# Tuning a minibinder against a HEPN domain-containing protein

Target sequence: MTKEADQLLEKAGRAIRAATALLADDDADFAASRAYYAMFYCVQALLIEKGLRFSKHSGAIGAFGAHFAKTGDLDPRYHRWLLDAFDKRQIGDYGIDAVLTQDEVREMIERADILLAETARYLTAPEGD

Starting binder sequence: QEREEYDKFMDKFSDLYLEFMEEIRRAAASSSSSSSDDDFPFISDEEMMKKFEKFAKKLKPSTDNPDLYERVINMFINLLRQ

Folding the sequences together gives this model.
Amino acid sequence: MTKEADQLLEKAGRAIRAATALLADDDADFAASRAYYAMFYCVQALLIEKGLRFSKHSGAIGAFGAHFAKTGDLDPRYHRWLLDAFDKRQIGDYGIDAVLTQDEVREMIERADILLAETARYLTAPEGD
Amino acid sequence: QEREEYDKFMDKFSDLYLEFMEEIRRAAASSSSSSSDDDFPFISDEEMMKKFEKFAKKLKPSTDNPDLYERVINMFINLLRQ
Repeated sequence: MTKEADQLLEKAGRAIRAATALLADDDADFAASRAYYAMFYCVQALLIEKGLRFSKHSGAIGAFGAHFAKTGDLDPRYHRWLLDAFDKRQIGDYGIDAVLTQDEVREMIERADILLAETARYLTAPEGD
Repeated sequence: QEREEYDKFMDKFSDLYLEFMEEIRRAAASSSSSSSDDDFPFISDEEMMKKFEKFAKKLKPSTDNPDLYERVINMFINLLRQ
């Protein structure tokens, strides 16, 4: 695992801790943003280890799906989780009064934690495992 | 119930997202430019609109909830810009 990928996983861990603290302080919107970025940092770490870089979220999410989810290298449900997390981060973009619940954001944080653990396992596993 | 409906819809969205991005990548790969950056695949606005309309048509039957459909479509548009 490269130094850059390792730094991205460290950053994902920090984002999860921030999300947890924000949710405990009833800042669900900010917590959701941190949870999404934790997942996105995991995606970036995976892609960098394949020599891939994307300037757009859409490209990175698509490449994650194609290279890791569709192949079965990682659980395909992580792609849906990432899209769900992006949707929840965009709550204000629809111009509605929709508010994220504590339970919704708690689930986002749990999913981010699972993805981080699985990304770390995948990137530190011996080849051919 | 509402949660199960949302999860099922997002599963379909996830599948169609992968299909959409693959179609974009394939269309850009047919370009004569071998030096194009794969991070920014180019297709015409007309071709993009056709692929987006195909995507939206495939997604719409996956829910009877028009508010859910519109939210996810708007989110997808925003995602494509980011």

The target is a HEPN domain-containing protein, and the binder is an 82-residue minibinder. Every structure and outcome described here is a computational prediction, and none comes from an assay.

The site is mostly helical. Binder helix 1 lies across target residues S58, I61, G62, G65, H79, R80, L83 and D84. Helix 3 and the binder's tail meet target H57, F86, D87 and R89, while a binder loop reaches the target loop at F54 and S55.

Each round applies one or more substitutions to the parent sequence, meaning the best design so far. Substitutions always refer to binder positions.

## Round 1: L80A

When L80A is applied, predicted binding to the target weakens sharply. Binder L80, in helix 3, only grazes target K56 and S58, and alanine still brushes K56.

So small a change in contacts does not explain the loss. Leucine may instead support the binder's own packing or position the end of its helix. The parent sequence keeps L80.

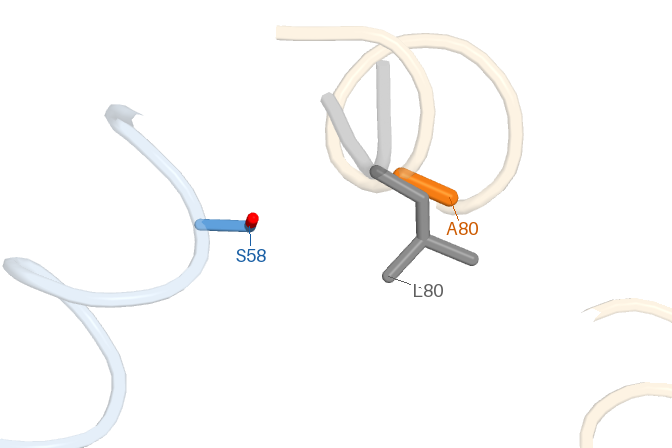
L80A is shown beside target S58, with the old side chain in gray, the new one in orange and the target in blue. In every panel, a dashed line is a polar contact in that particular model; the discussion ignores those that don't recur across predictions.

## Round 2: F13W

The modelled interface for F13W is far worse than that of the parent sequence. Both rings rest against target L83 from helix 1. With tryptophan, however, binder Y6 loses its hydrogen bond to target D87, and binder S14 no longer lies against target R80.

The larger indole plausibly disturbs how the helix sits, costing contacts elsewhere along it. F13 stays.

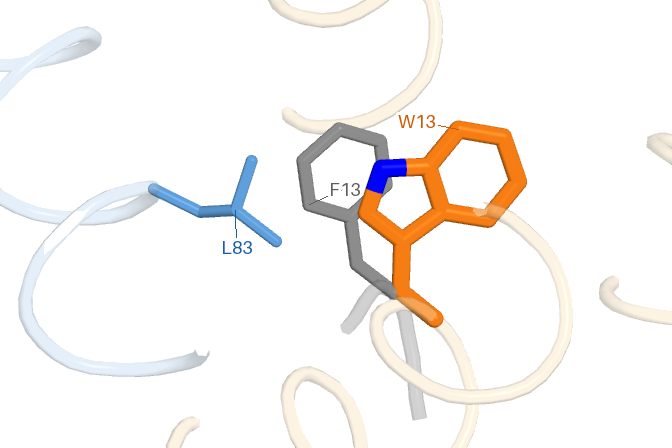
F13W is shown next to target L83.

## Round 3: Y17F

Prediction places Y17F below the parent sequence. Binder Y17, in helix 1, nestles among target S58, I61, G62, H79 and L83 and hydrogen-bonds to the S58 backbone. Phenylalanine preserves most of this packing but loses both the bond and the packing with S58. The hydrogen bond from binder S14 to target H79 also disappears.

A new salt bridge between binder E22 and target K70 does not make up the difference. The tyrosine hydroxyl probably anchors the ring, and Y17 is retained.

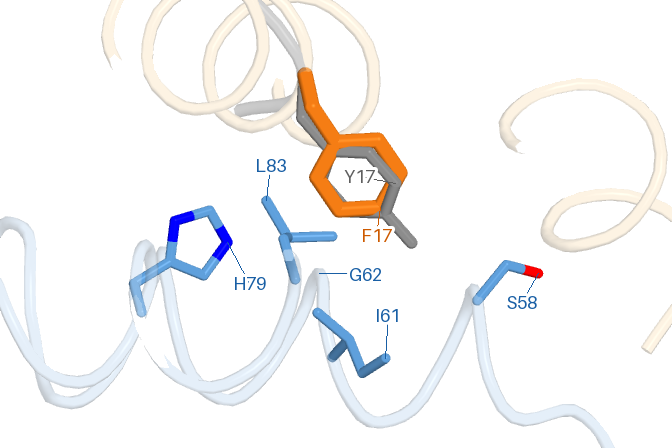
Y17F is shown among target S58, I61, G62, H79 and L83.

## Round 4: S14A/R71Y

With S14A/R71Y, the binder's predicted affinity falls. In helix 1, alanine still touches target R80 but lacks the hydroxyl that bonds serine to target H79. In helix 3, tyrosine replaces the arginine's salt bridge to target D87 with a hydrogen bond and packing.

Binder L18 gains contact with target A66 and K70, but binder Y6, Y17 and M75 lose their packing against target D84, H79 and F86, respectively. The cost cannot be assigned to either substitution alone, and neither is kept.

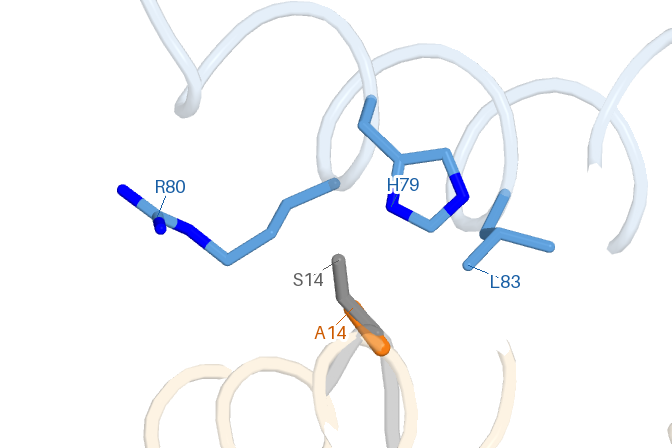
S14A is shown with target H79, R80 and L83.

## Round 5: L80E

Next is L80E, and computed affinity is much worse. Where leucine only skims the target, glutamate makes a backbone hydrogen bond with target K56 and another hydrogen bond to S58. Meanwhile, binder Y17 loses its packing against target G62.

New hydrogen bonds need not repay the cost of drawing a charged group out of water. Taken with L80A, this suggests that leucine's nonpolar bulk matters in a way its target contacts do not reveal. L80 remains.

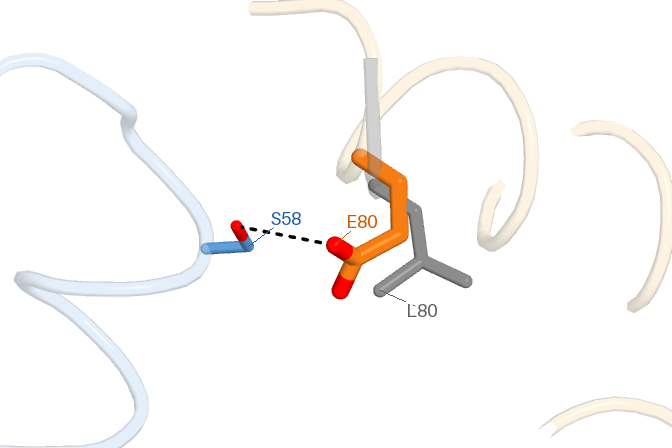
L80E is shown beside target S58.

## Round 6: R25E/L79E

Expected affinity for R25E/L79E is compromised. Binder R25, in helix 1, has no lasting target contact, and its replacement only brushes target A66 and H67. In helix 3, E79 keeps the leucine's contacts with target H57, S58 and F86 and adds a hydrogen bond to the H57 backbone.

Binder Q82, however, loses its own backbone bond to target H57, its packing against F86 and its hydrogen bond to R89. This loosened tail may outweigh the new contacts of binder E22 with target K70 and binder M75 with target Q90. The pair is dropped.

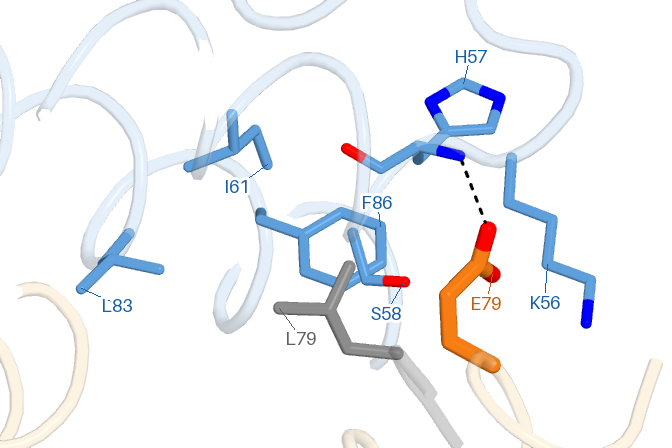
L79E is shown with target K56, H57, S58, I61, L83 and F86.

## Round 7: L18Q/R71F

When L18Q/R71F is applied, binding is expected to weaken greatly. In helix 1, glutamine keeps the leucine's packing against target G65 and H79 and adds a hydrogen bond to H79. Phenylalanine at binder position 71 gives up the salt bridge and lies against target D87 and I96.

A polar amide in a packing position could be costly, as could a nonpolar ring beside a carboxylate. This round cannot separate the two, and the parent sequence is unchanged.

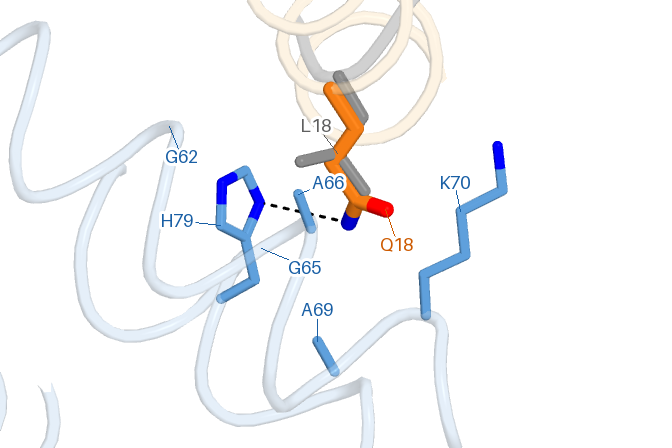
L18Q is shown with target G62, G65, A66, A69, K70 and H79.

## Round 8: R71E

The predicted interface for R71E is about as good as that of the parent sequence. Reversing the charge removes the salt bridge to target D87 and leaves the glutamate resting against that same acidic residue.

The bridge therefore appears to contribute little, perhaps because water screens the charges here. With no gain from the substitution, R71 stays.

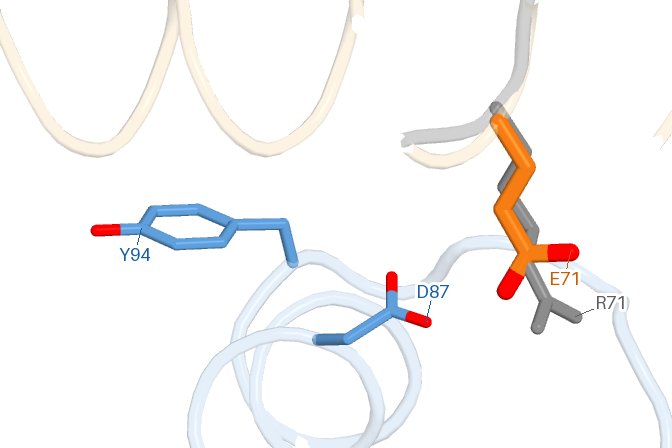
R71E is shown with target D87 and Y94.

## Round 9: Y17R

Modelling places Y17R far below the parent sequence. The variant yields no reliable bound arrangement, so the arginine's contacts cannot be described.

Tyrosine lays a flat ring against target I61, G62, H79 and L83 while bonding to the S58 backbone. A flexible, charged side chain is presumably a poor match for this largely nonpolar patch, which fits the milder loss with phenylalanine. Y17 is kept.

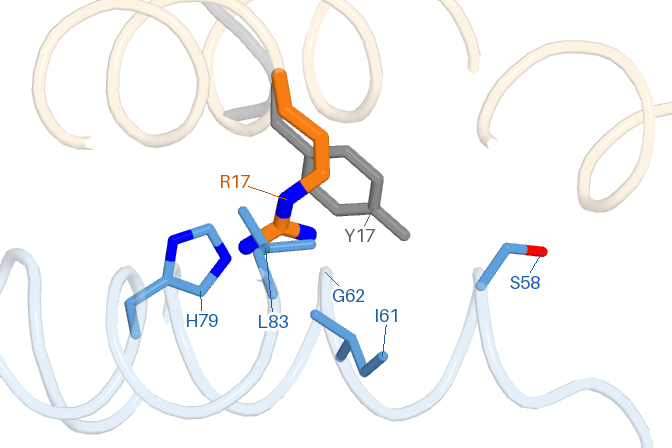
Y17R is shown with the variant laid onto the parent's pose, among target S58, I61, G62, H79 and L83.

## Round 10: R3H/L18F

Modifying the binder with R3H/L18F lowers its predicted affinity. Near the start of helix 1, R3 forms a salt bridge with target E107 while sitting close to the like-charged R111. Histidine makes no persistent contact. At binder position 18, phenylalanine keeps target G65 and reaches A66 and K70, but leaves H79.

Either the missing bridge or the shifted packing could account for the decline. Neither substitution is carried forward.

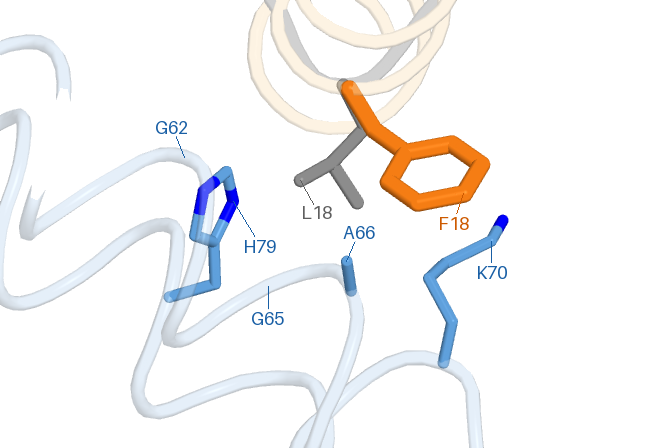
L18F is shown with target G62, G65, A66, K70 and H79.

## Round 11: L79R

The substitution is L79R, and computed affinity worsens severely. Binder L79 normally fits against target H57, S58 and F86, whereas the arginine variant cannot be placed on the target with confidence.

A compact hydrophobic side chain probably suits the space beside these rings better than a long, charged one. The parent sequence retains L79.

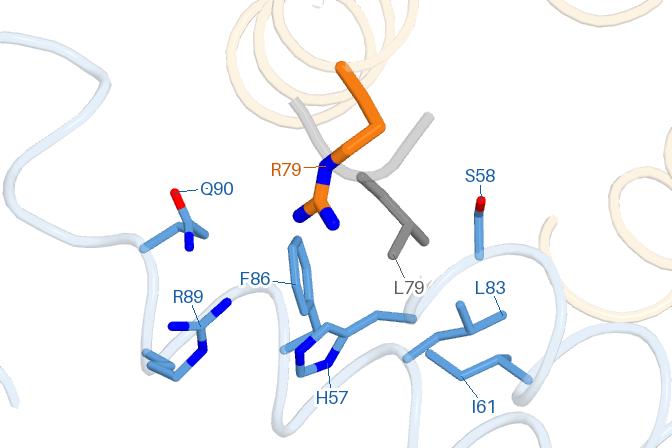
L79R is shown with the variant laid onto the parent's pose, near target residues including H57, S58, F86 and R89.

## Round 12: D39T

Predicted affinity for D39T is essentially unaltered. In the binder loop, D39 lies against target F54 and S55 and hydrogen-bonds to both the backbone and side chain of S55. Threonine holds none of these contacts steadily.

The loop in this arrangement seems to add little, possibly because ordering a flexible segment costs about as much as its bonds return. D39 stays.

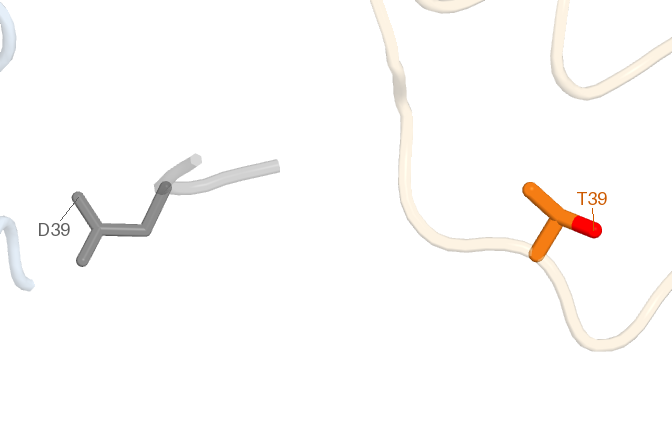
D39T is shown with the old binder laid onto the new pose and no target residue near enough to draw.

## Round 13: M21L/L79E

When M21L/L79E is applied, modelled binding becomes far weaker. In the parent, M21 of helix 1 lightly touches target S58, G59 and G62, while binder L79 sits against target H57, S58 and F86. The variant's placement is too uncertain to supply new contacts.

Both pairs containing L79E fare poorly, which casts suspicion on a charge there, but neither isolates it. The branched leucine at position 21 may also contribute. Both substitutions are discarded.

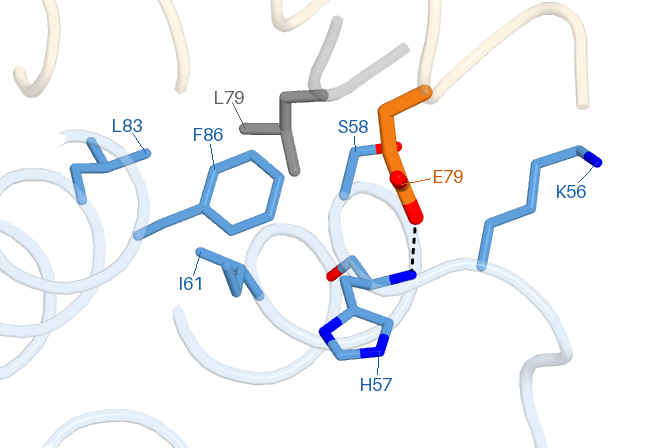
L79E is shown among target K56, H57, S58, I61, L83 and F86.

## Round 14: L18I

The computed interface for L18I is better than that of the parent sequence. Isoleucine preserves the packing against target G65 and H79 and adds A66.

Glycine and alanine present a shallow surface, where the shape of a partner side chain matters. Moving the branch closer to the backbone likely improves the fit without adding size or polarity. Phenylalanine and glutamine each add one of these, although they appear only in pairs. L18I joins the parent sequence.

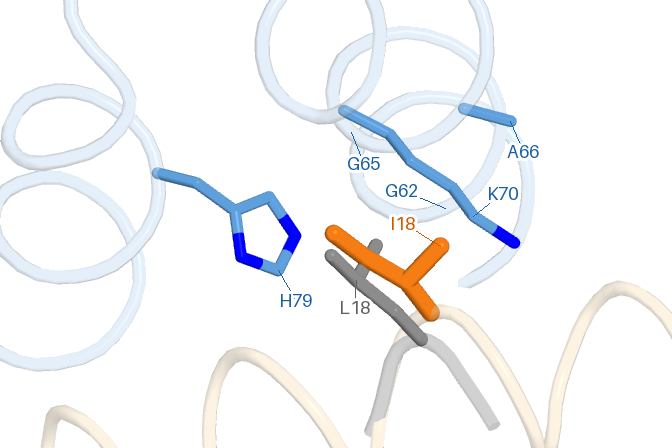
L18I is shown with target G62, G65, A66, K70 and H79.

## Round 15: D38L/F40D

Prediction places D38L/F40D above the parent sequence, which now carries I18. In the binder loop, position 38 shifts its contact from target L52 to R53. Binder F40 leans on target K56, whereas D40 lies against F54 and S55 and hydrogen-bonds to the S55 side chain and the backbones of S55 and K56.

Between them, binder D39 gains packing against target L52 and a hydrogen bond to the R53 backbone. The loop appears to slide by one residue, with D40 taking over the former role of D39. A short carboxylate is well suited to accepting bonds from backbone amides and a serine hydroxyl. The gain belongs to the pair, and both substitutions are carried forward.

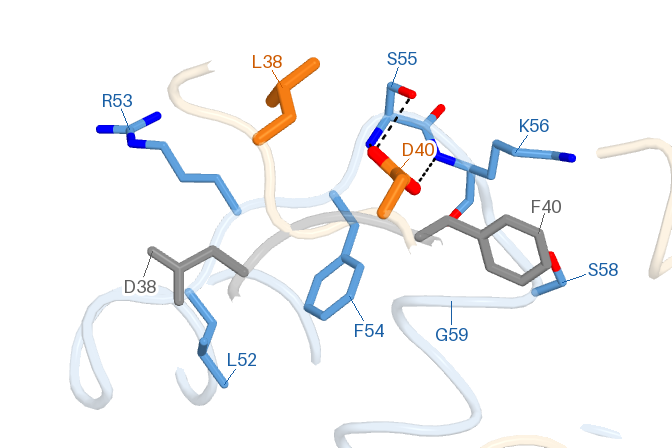
D38L and F40D are shown with target residues including L52, R53, F54, S55 and K56.

## Round 16: R3H

With R3H alone, predicted affinity holds roughly steady. Histidine again loses the salt bridge to target E107 and avoids the nearby positive charge of R111. Elsewhere, binder L38 picks up contact with target F54.

The lost attraction and the relieved repulsion may cancel. This points to L18F as the likelier cause of the decline in round 10, although the parent sequence differs. R3 is retained.

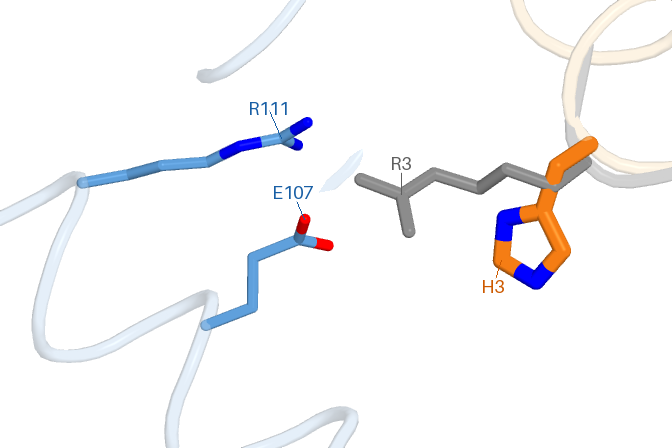
R3H is shown with target E107 and R111.

## The final design

The best design carries L18I/D38L/F40D. It is predicted to bind far better than the starting design, and its interface is modelled with confidence.

Final binder sequence: QEREEYDKFMDKFSDLYIEFMEEIRRAAASSSSSSSDLDDPFISDEEMMKKFEKFAKKLKPSTDNPDLYERVINMFINLLRQ

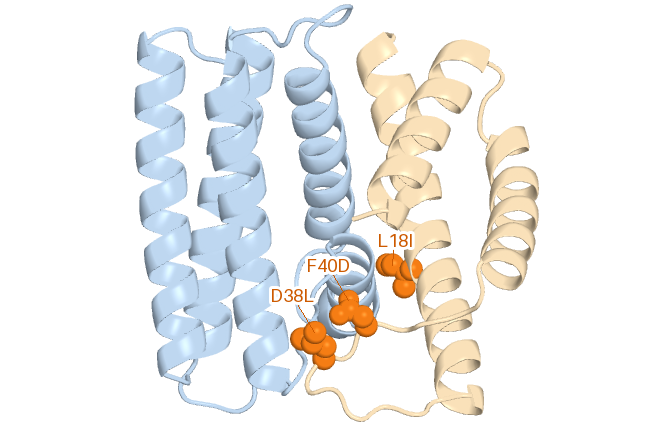
The whole final complex is shown with the target in pale blue, the binder in pale orange and the L18I/D38L/F40D side chains as orange spheres.

## What this target wants from a binder

The predictions favor a closely fitted helix 1. Binder position 17 suits tyrosine, whose ring covers target I61, G62, H79 and L83 while its hydroxyl reaches the S58 backbone. Position 13 prefers phenylalanine to the bulkier tryptophan, and position 18 does best with isoleucine against target G65, A66 and H79. Binder Y6, D7, M10, D11 and S14 add contacts around target H79, R80 and D84, though none is tested alone.

In helix 3, the predictions favor leucine at binder positions 79 and 80, with Q82 free to bond to target H57 and R89. In the loop, they favor L38 and D40 together, allowing the binder's aspartates to engage the target backbone at R53, S55 and K56.

The changes to avoid are arginine at binder position 17 or 79, removal of the Y17 hydroxyl, tryptophan at 13, alanine or glutamate at 80, and probably glutamate at 79. The salt bridges from binder R3 and R71 appear dispensable, and an extra hydrogen bond does not by itself predict a better design.